Engineer: The target is the sulfurtransferase complex subunit TusB from Gammaproteobacteria.

Target sequence: MMILHLINQSPFQNDNLNTCLRFIESPDSLLLIENGVYGALQKNPCCDLLQSLSKTTQIYALQPDVLARGIHEKLLPYVKQISYTDFVALSVSHHAVQSWL

Starting minibinder: SDEAEEKFIKKTIKEMEEAAASLFEEFLESLSEDEREKFKEKFEKLEEEYEEIKAAGGDAYAAAFSFFLDVILLVANN

Predicted complex (target, then binder):
């Protein structure tokens, strides 16, 4: 089963991203939205887990949220920035969407 | 500038609304006739909630994103 995991809260604020990364499995994908895009920063609490997972898991950040926060040039190199249209395409290509509130 | 930021936010809201509408229309086409009315009703409720938040003067970007995400979850998990 292929799950798209959504993280909308910053790893600087709570453990939601860390918990997600411990349960996420290949071929799942991770999408960072809203304040969750801070999890894509080159320096963040989860960067070691993200680096390890990036070898087997696609990691995305919603570009409008990245741009709104002014961090688009400070992201981890393996995080792919995507549009709203790409978000839609990901949601329909996965079997389920799991929101981590 | 404040004017440039406001214009970007308005464009972004329009993009979310269009993406949500397009996603739902494609979803309806994938459904049997028996299921289409059920999901049209669910989508109309989401639109009503969105319009109510806008009418109340809340944060337009937050309302649009909440609507966009609700439509994604409606489609992706059904």
């Amino acid at each position: 089963m292929m799950i798209l995991h959504l993280i909308n809260q910053s790893p600087f604020q709570n453990d939601n991203l860390n918990t997600c990364l411990r349960f996420i499995e290949s071929p799942d994908s991770l999408l960072l939205i809203e304040n969750g895009v801070y999890g894509a920063l080159q320096k963040n609490p989860c960067c070691d887990l993200l680096q390890s997972l990036s070898k087997t898991t696609q990691i995305y950040a919603l570009q409008p949220d990245v741009l709104a926060r002014g961090i688009h040039e400070k992201l981890l190199p393996y995080v792919k920035q995507i549009s709203y249209t790409d978000f839609v395409a990901l949601s329909v290509s996965h079997h389920a969407v799991q929101s981590w509130l | 500038s404040d004017e440039a930021e406001e214009k970007f936010i308005k464009k972004t809201i329009k993009e979310m609304e269009e993406a949500a509408a397009s996603l739902f229309e494609e979803f309806l086409e994938s459904l049997s006739e028996d299921e289409r009315e059920k999901f049209k009703e669910k989508f109309e409720k989401l639109e009503e909630e969105y319009e109510e938040i806008k009418a109340a003067g809340g944060d337009a970007y937050a309302a649009a994103f909440s609507f966009f995400l609700d439509v994604i979850l409606l489609v992706a998990n059904n």

Analyst: All structures and outcomes here are computed, from predicted complexes assessed at the interface, rather than measured.

Engineer: The first mutant is p.Thr12Ser, in the binder's first helix, where the threonine rests against target Tyr84. What happens?

Analyst: The modelled interaction gets much stronger, and this mutant becomes the parent sequence. Ser12 still meets Tyr84, while binder Phe8 gains contact with target Pro64 and Leu67. Removing a methyl group may let this end of the helix settle more comfortably against the target.

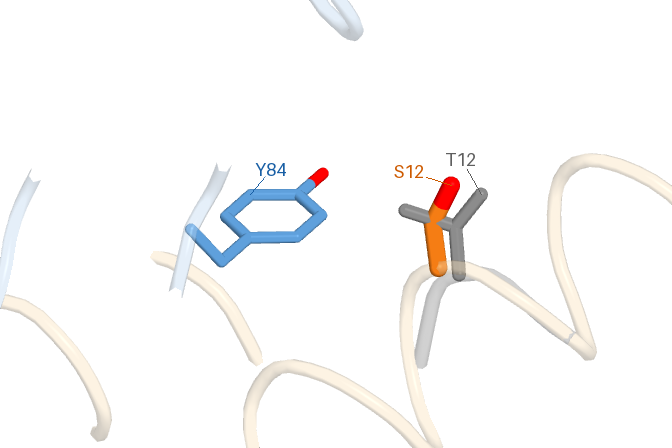
The p.Thr12Ser replacement beside target Tyr84, with the old side chain gray, the new one orange and the target residue blue. These views use one predicted model apiece and draw its polar contacts as dashes; the text counts only contacts that most of the models share.

Engineer: In the binder's third helix, Phe65 sits against target Ile33, Glu34, Leu62 and Tyr84. What does p.Phe65Leu do?

Analyst: It is predicted to bind far more weakly. Leu65 keeps only Glu34, although binder Leu69 now leans on target Ile33 and Phe87. Leucine is hydrophobic too, but apparently cannot span the patch that the ring covers.

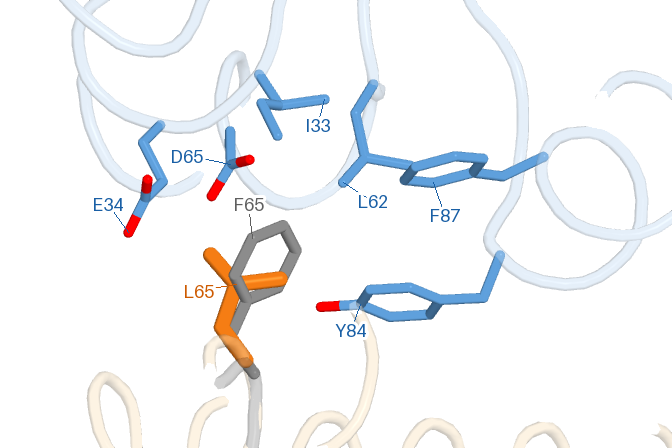
The p.Phe65Leu replacement among target Ile33, Glu34, Leu62, Asp65, Tyr84 and Phe87.

Engineer: Binder Ala4, early in the first helix, has no consistent contact with the target. How does p.Ala4Glu fare?

Analyst: It is predicted to be tolerated, with no real change, so the parent sequence stays. Glu4 makes no lasting contact either, which probably leaves its charge with little to influence.

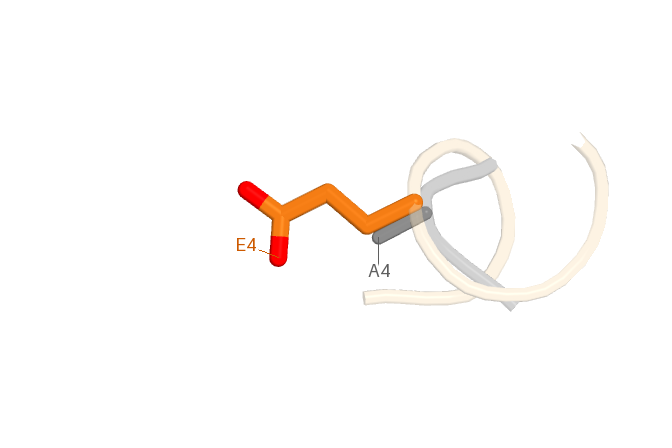
The p.Ala4Glu replacement, with no target residue close enough to draw.

Engineer: What about p.Phe8Leu+p.Ile72Arg? Binder Phe8 lies against target Pro64, Leu67 and Ala68, and Ile72, in the third helix, against target Phe87.

Analyst: The pair is computed to be highly unfavorable, and the binder has no reliable placement. Shrinking the ring could cost packing, and so could putting a long, charged chain beside Phe87, but their effects cannot be separated.

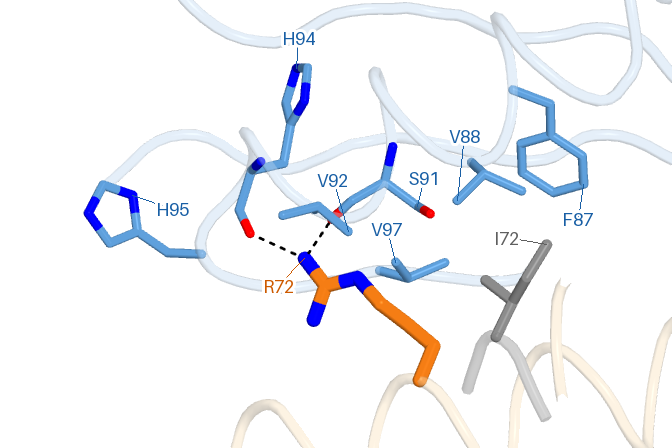
The p.Ile72Arg replacement near target Phe87, Val88, Ser91, Val92 and Val97.

Engineer: Back to binder Phe65, with its contacts to target Ile33, Glu34, Leu62 and Tyr84. And p.Phe65Ile?

Analyst: The modelled interaction gets weaker. Ile65 holds only Glu34, and binder Leu69 again picks up target Ile33 and Phe87. Binder Tyr61 also loses its hydrogen bonds to target Asp65 and Tyr84. Like leucine, isoleucine seems to lack the ring's reach.

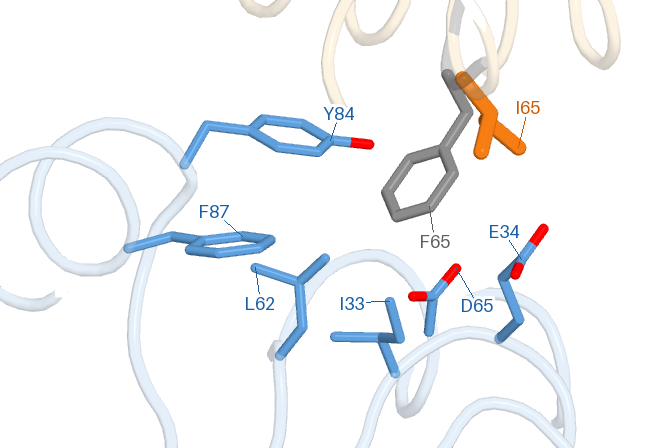
The p.Phe65Ile replacement among target Ile33, Glu34, Leu62, Asp65, Tyr84 and Phe87.

Engineer: Ala19, in the binder's first helix, just grazes target Val88. What comes of p.Ala19Trp?

Analyst: It is predicted to be severely damaging. The complex has no dependable arrangement, so new contacts cannot be read from it. The large, rigid indole may be more than the space beside the target helix can hold.

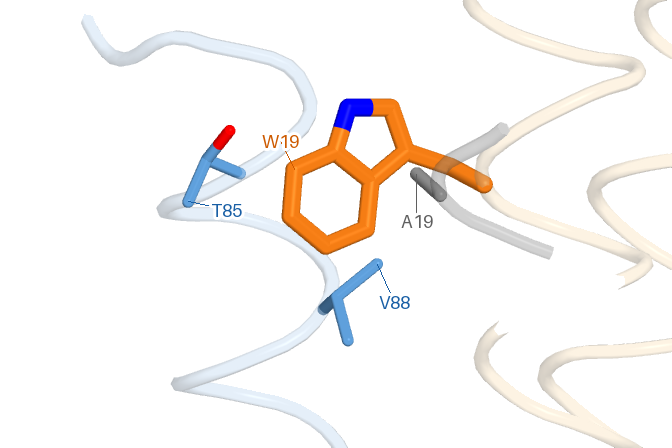
The p.Ala19Trp replacement beside target Thr85 and Val88.

Engineer: How about p.Phe65Lys, putting a positive charge where the ring meets target Ile33, Glu34, Leu62 and Tyr84?

Analyst: The modelled interaction is about as strong as before, and the parent sequence is kept. Lys65 has no stable target contact, and binder Tyr61 loses its hydrogen bonds to target Asp65 and Tyr84, while binder Ile72 gains target Ser91. Those contacts don't explain the result. Loose attraction to the target's acidic Glu34 and Asp65 might offset the lost packing.

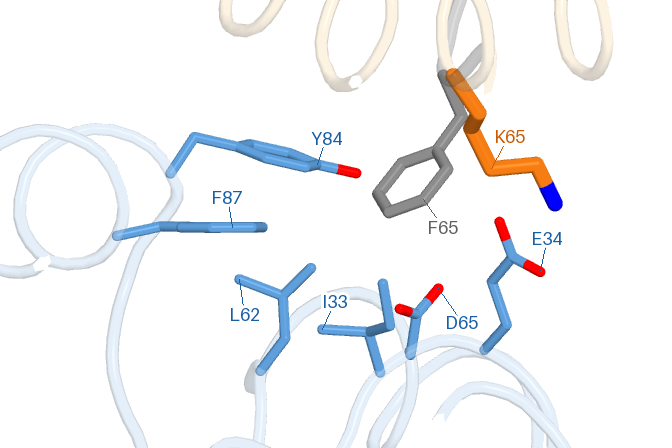
The p.Phe65Lys replacement among target Ile33, Glu34, Leu62, Asp65, Tyr84 and Phe87.

Engineer: Phe68, in the binder's third helix, nestles against target Tyr84, Phe87 and Val88. What is the effect of p.Phe68Tyr?

Analyst: This mutant is predicted to bind much more weakly, and its position on the target is uncertain. Tyrosine adds only a hydroxyl, which suggests a snug, nonpolar site with no room or partner for that group.

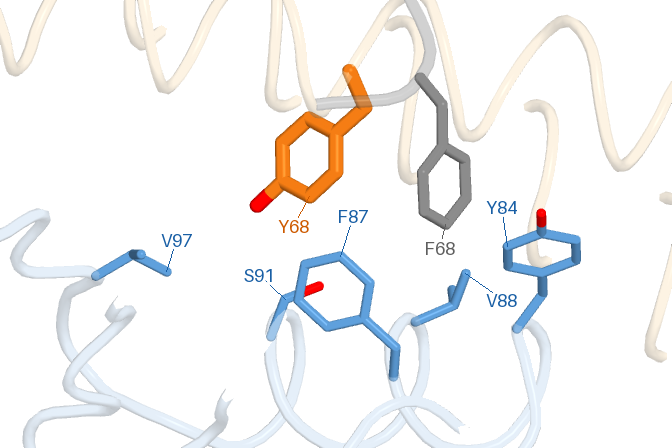
The p.Phe68Tyr replacement near target Tyr84, Phe87, Val88, Ser91 and Val97.

Engineer: Next is p.Phe8Arg+p.Phe65Glu. Binder Phe8 covers target Pro64, Leu67 and Ala68, and Phe65 covers Ile33, Glu34, Leu62 and Tyr84. What follows?

Analyst: The modelled interaction gets far weaker. Arg8 retains only Leu67 and Glu65 only Glu34, though binder Leu69 gains target Ile33. Glu65 also brings a negative charge close to target Glu34 and Asp65. Repulsion and lost packing are both plausible causes, and neither replacement can be blamed alone.

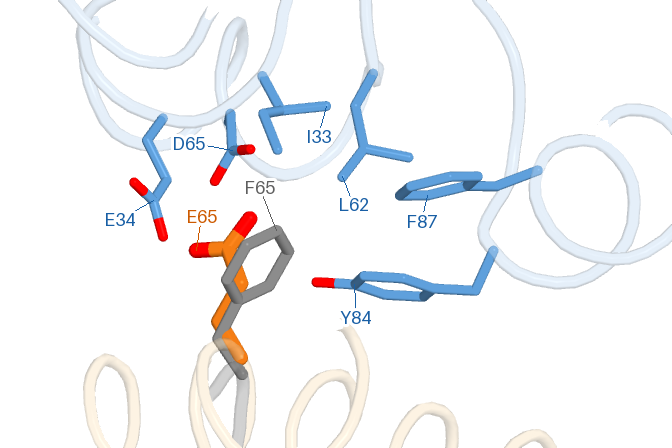
The p.Phe65Glu replacement among target Ile33, Glu34, Leu62, Asp65, Tyr84 and Phe87.

Engineer: What does p.Phe68Ile do to the binder's contact with target Tyr84, Phe87 and Val88?

Analyst: It is computed to be very unfavorable, leaving no trustworthy binding arrangement. Isoleucine is nonpolar but shorter and branched, so the site probably demands the right shape as well as hydrophobicity.

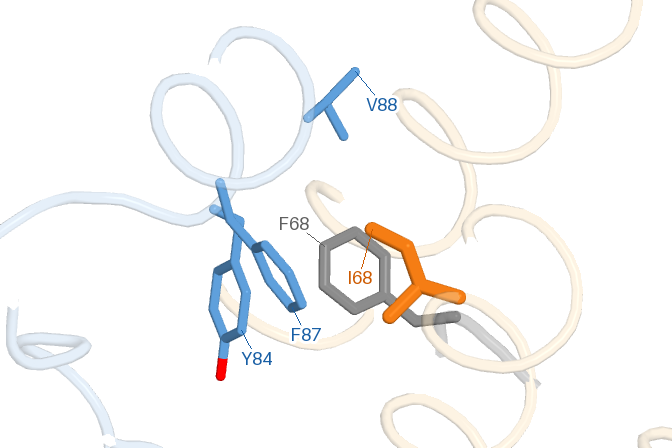
The p.Phe68Ile replacement beside target Tyr84, Phe87 and Val88.

Engineer: With p.Phe65His, a smaller, polar ring replaces the one against target Ile33, Glu34, Leu62 and Tyr84. How does that go?

Analyst: The mutant is predicted to bind far more weakly. His65 keeps Ile33 and Glu34 and hydrogen-bonds to target Glu34 and Asp65, while binder Ile72 gains target Ser91. Its contacts with Leu62 and Tyr84 are gone. Hydrogen bonds must repay the cost of displacing water, and these may not. Still, lysine is tolerated with less contact, so lost packing cannot be the whole explanation.

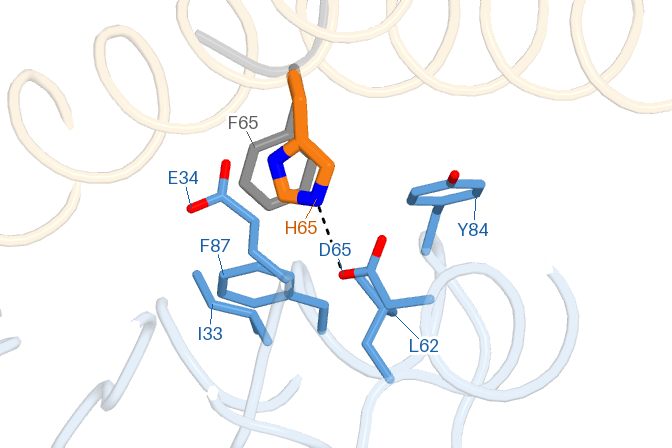
The p.Phe65His replacement among target Ile33, Glu34, Leu62, Asp65, Tyr84 and Phe87.

Engineer: Binder Ile72 leans on target Phe87. What about its isomer, in p.Ile72Leu?

Analyst: That is predicted to be strongly damaging. Leu72 touches target Val88 and Ser91 as well as Phe87, but binder Ser12 loses target Tyr84. The different branching may shift how the binder sits, trading one contact for others of less value.

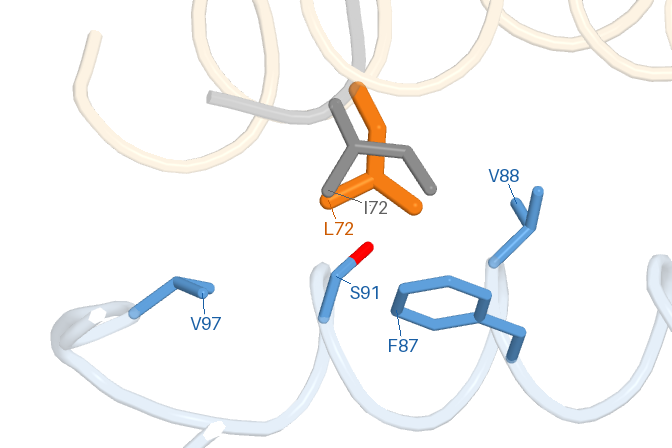
The p.Ile72Leu replacement near target Phe87, Val88, Ser91 and Val97.

Engineer: And p.Ala19Gly, removing the methyl that brushes target Val88?

Analyst: It is computed to be neutral, so the parent sequence stands. Gly19 still just skims Val88, and the methyl presumably contributes little.

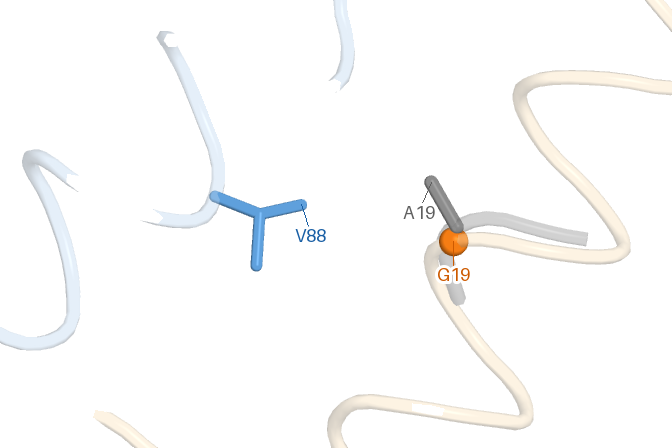
The p.Ala19Gly replacement beside target Val88.

Engineer: What happens with p.Phe68Gln, putting an amide where the ring meets target Tyr84, Phe87 and Val88?

Analyst: The modelled interaction gets much weaker, with no clear placement for the binder. A polar, flexible chain is probably a poor match for these neighbors. Taken with tyrosine and isoleucine, this suggests that both phenylalanine's shape and its nonpolar character matter.

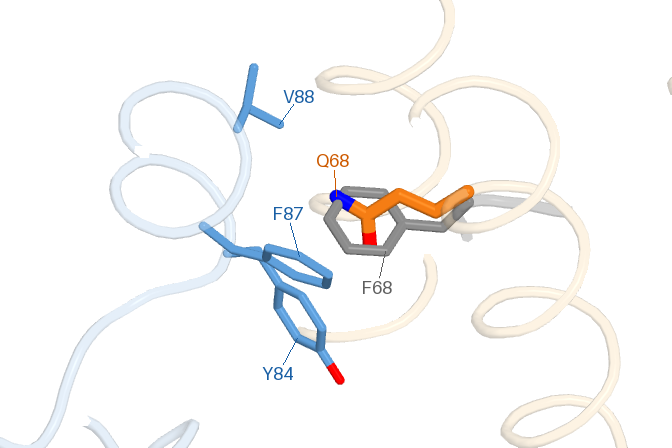
The p.Phe68Gln replacement beside target Tyr84, Phe87 and Val88.

Engineer: Now p.Ala19Leu+p.Leu73Lys. Binder Ala19 only grazes target Val88, and Leu73, in the third helix, rests on target Val97. What is the result?

Analyst: The pair is predicted to be advantageous and becomes the parent sequence, retaining Ser12. Leu19 sits against Tyr84 and Thr85 on the target helix, and Lys73 trades the Val97 contact for a hydrogen bond to Ser99 on the same target strand. Leucine may fill space that alanine leaves open, without tryptophan's bulk, while lysine offers a long reach to a polar partner. Either or both could account for the gain.

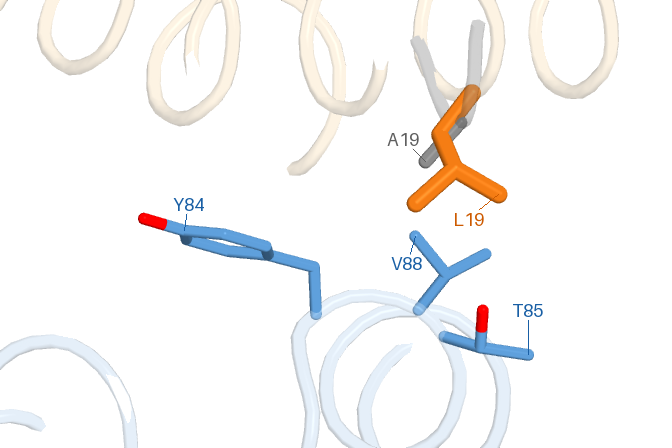
The p.Ala19Leu replacement beside target Tyr84, Thr85 and Val88.

Engineer: Neither Ile9 nor Glu26, both in the binder's first helix, keeps up a contact with the target. What does p.Ile9Val+p.Glu26Ala do?

Analyst: It is predicted to bind about as tightly as the parent sequence and is not carried forward. Val9 and Ala26 make no regular contact either, which likely explains the indifference.

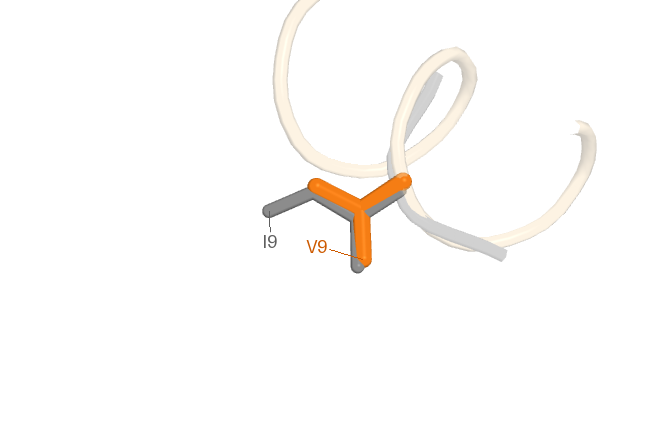
The p.Ile9Val replacement, with no target residue close enough to draw.

Engineer: Leu23, in that same helix, lies against target Val88. How does p.Leu23Ser turn out?

Analyst: It is computed to be highly unfavorable, and where the binder sits becomes uncertain. Small, polar serine probably cannot cover Val88 as leucine does, and it may also support the binder's own helix packing less well.

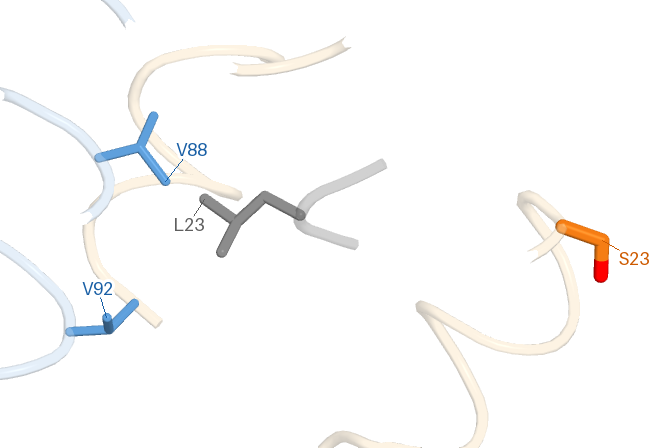
The p.Leu23Ser replacement near target Val88 and Val92, with the mutant laid onto the parent sequence's pose.

Engineer: Ala62, in the binder's third helix, has no persistent target contact. What about p.Ala62His?

Analyst: The modelled interaction is essentially unchanged, and the parent sequence remains. His62 only brushes target Glu34, apparently too lightly to matter.

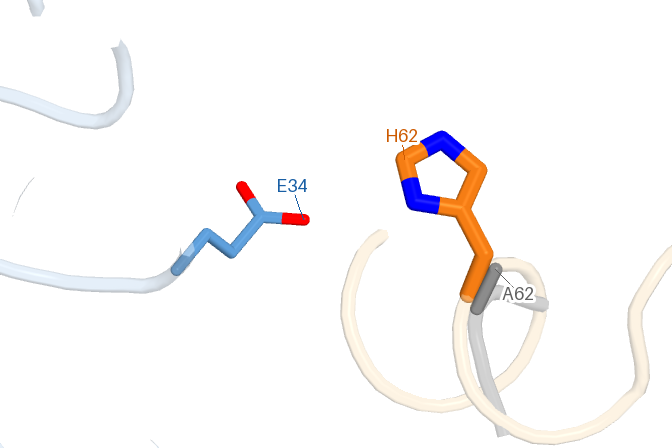
The p.Ala62His replacement beside target Glu34.

Engineer: Leu69, also in the third helix, lightly touches target Leu6, Ile33 and Phe87. What is predicted for p.Leu69Met?

Analyst: It is predicted to bind more weakly. Met69 makes fuller contact with Ile33 and Phe87, so the contacts don't account for the loss. Holding a more flexible side chain in place may carry a cost.

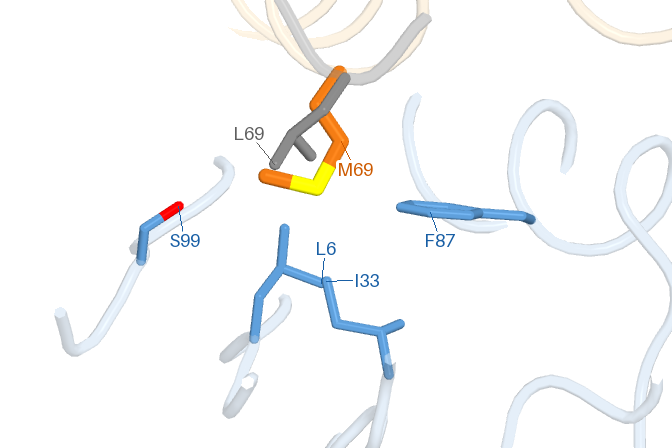
The p.Leu69Met replacement near target Leu6, Ile33, Phe87 and Ser99.

Engineer: Which design comes out best overall?

Analyst: The one carrying p.Thr12Ser+p.Ala19Leu+p.Leu73Lys. It is predicted to bind far more tightly than the starting design, with a confidently modelled interface.

Final sequence: SDEAEEKFIKKSIKEMEELAASLFEEFLESLSEDEREKFKEKFEKLEEEYEEIKAAGGDAYAAAFSFFLDVIKLVANN

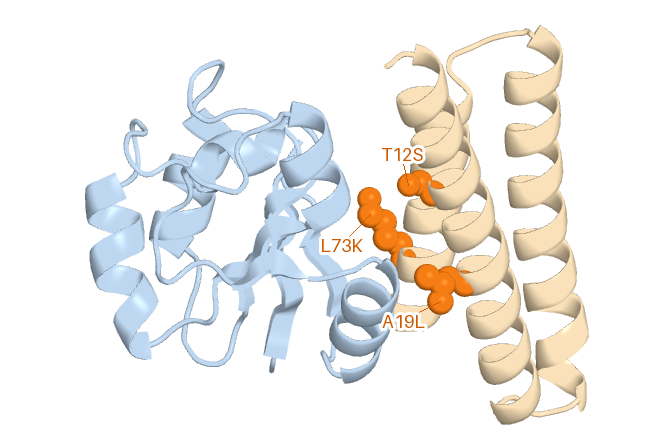
The whole final complex, with the target pale blue, the binder pale orange and the side chains that differ from the start as orange spheres.

Engineer: So what does this target want from a binder?

Analyst: The predictions favor closely fitted, largely nonpolar packing around the target helix bearing Tyr84, Phe87 and Val88. On the binder's third helix, that means phenylalanine at 68, isoleucine at 72, and leucine rather than methionine at 69. Phenylalanine at 65 bridges target Ile33, Glu34, Leu62 and Tyr84, and lysine is the only alternative tried there that is tolerated.

On the binder's first helix, they favor serine over threonine at 12 and leucine at 23. Leucine at 19 is favored in combination with lysine at 73, which hydrogen-bonds to target Ser99. Binder Phe8 meets target Pro64 and looks worth keeping, although it is never replaced alone. Binder Glu15 and Met16 against target Tyr84, Ala76 against Ser91 and Val97, and hydrogen bonds from Tyr61 to Tyr84 and from Asn77 to the Val97 backbone complete the modelled interface, but are untested.

The predictions argue against tryptophan at binder position 19, a small polar residue at 23, reshaping 68 or 72, and probably negative charge facing target Glu34 and Asp65. Binder positions 4, 9, 26 and 62 accept the replacements tried without gain. Extra contacts alone are a poor guide, since several mutants that add them are predicted to bind more weakly.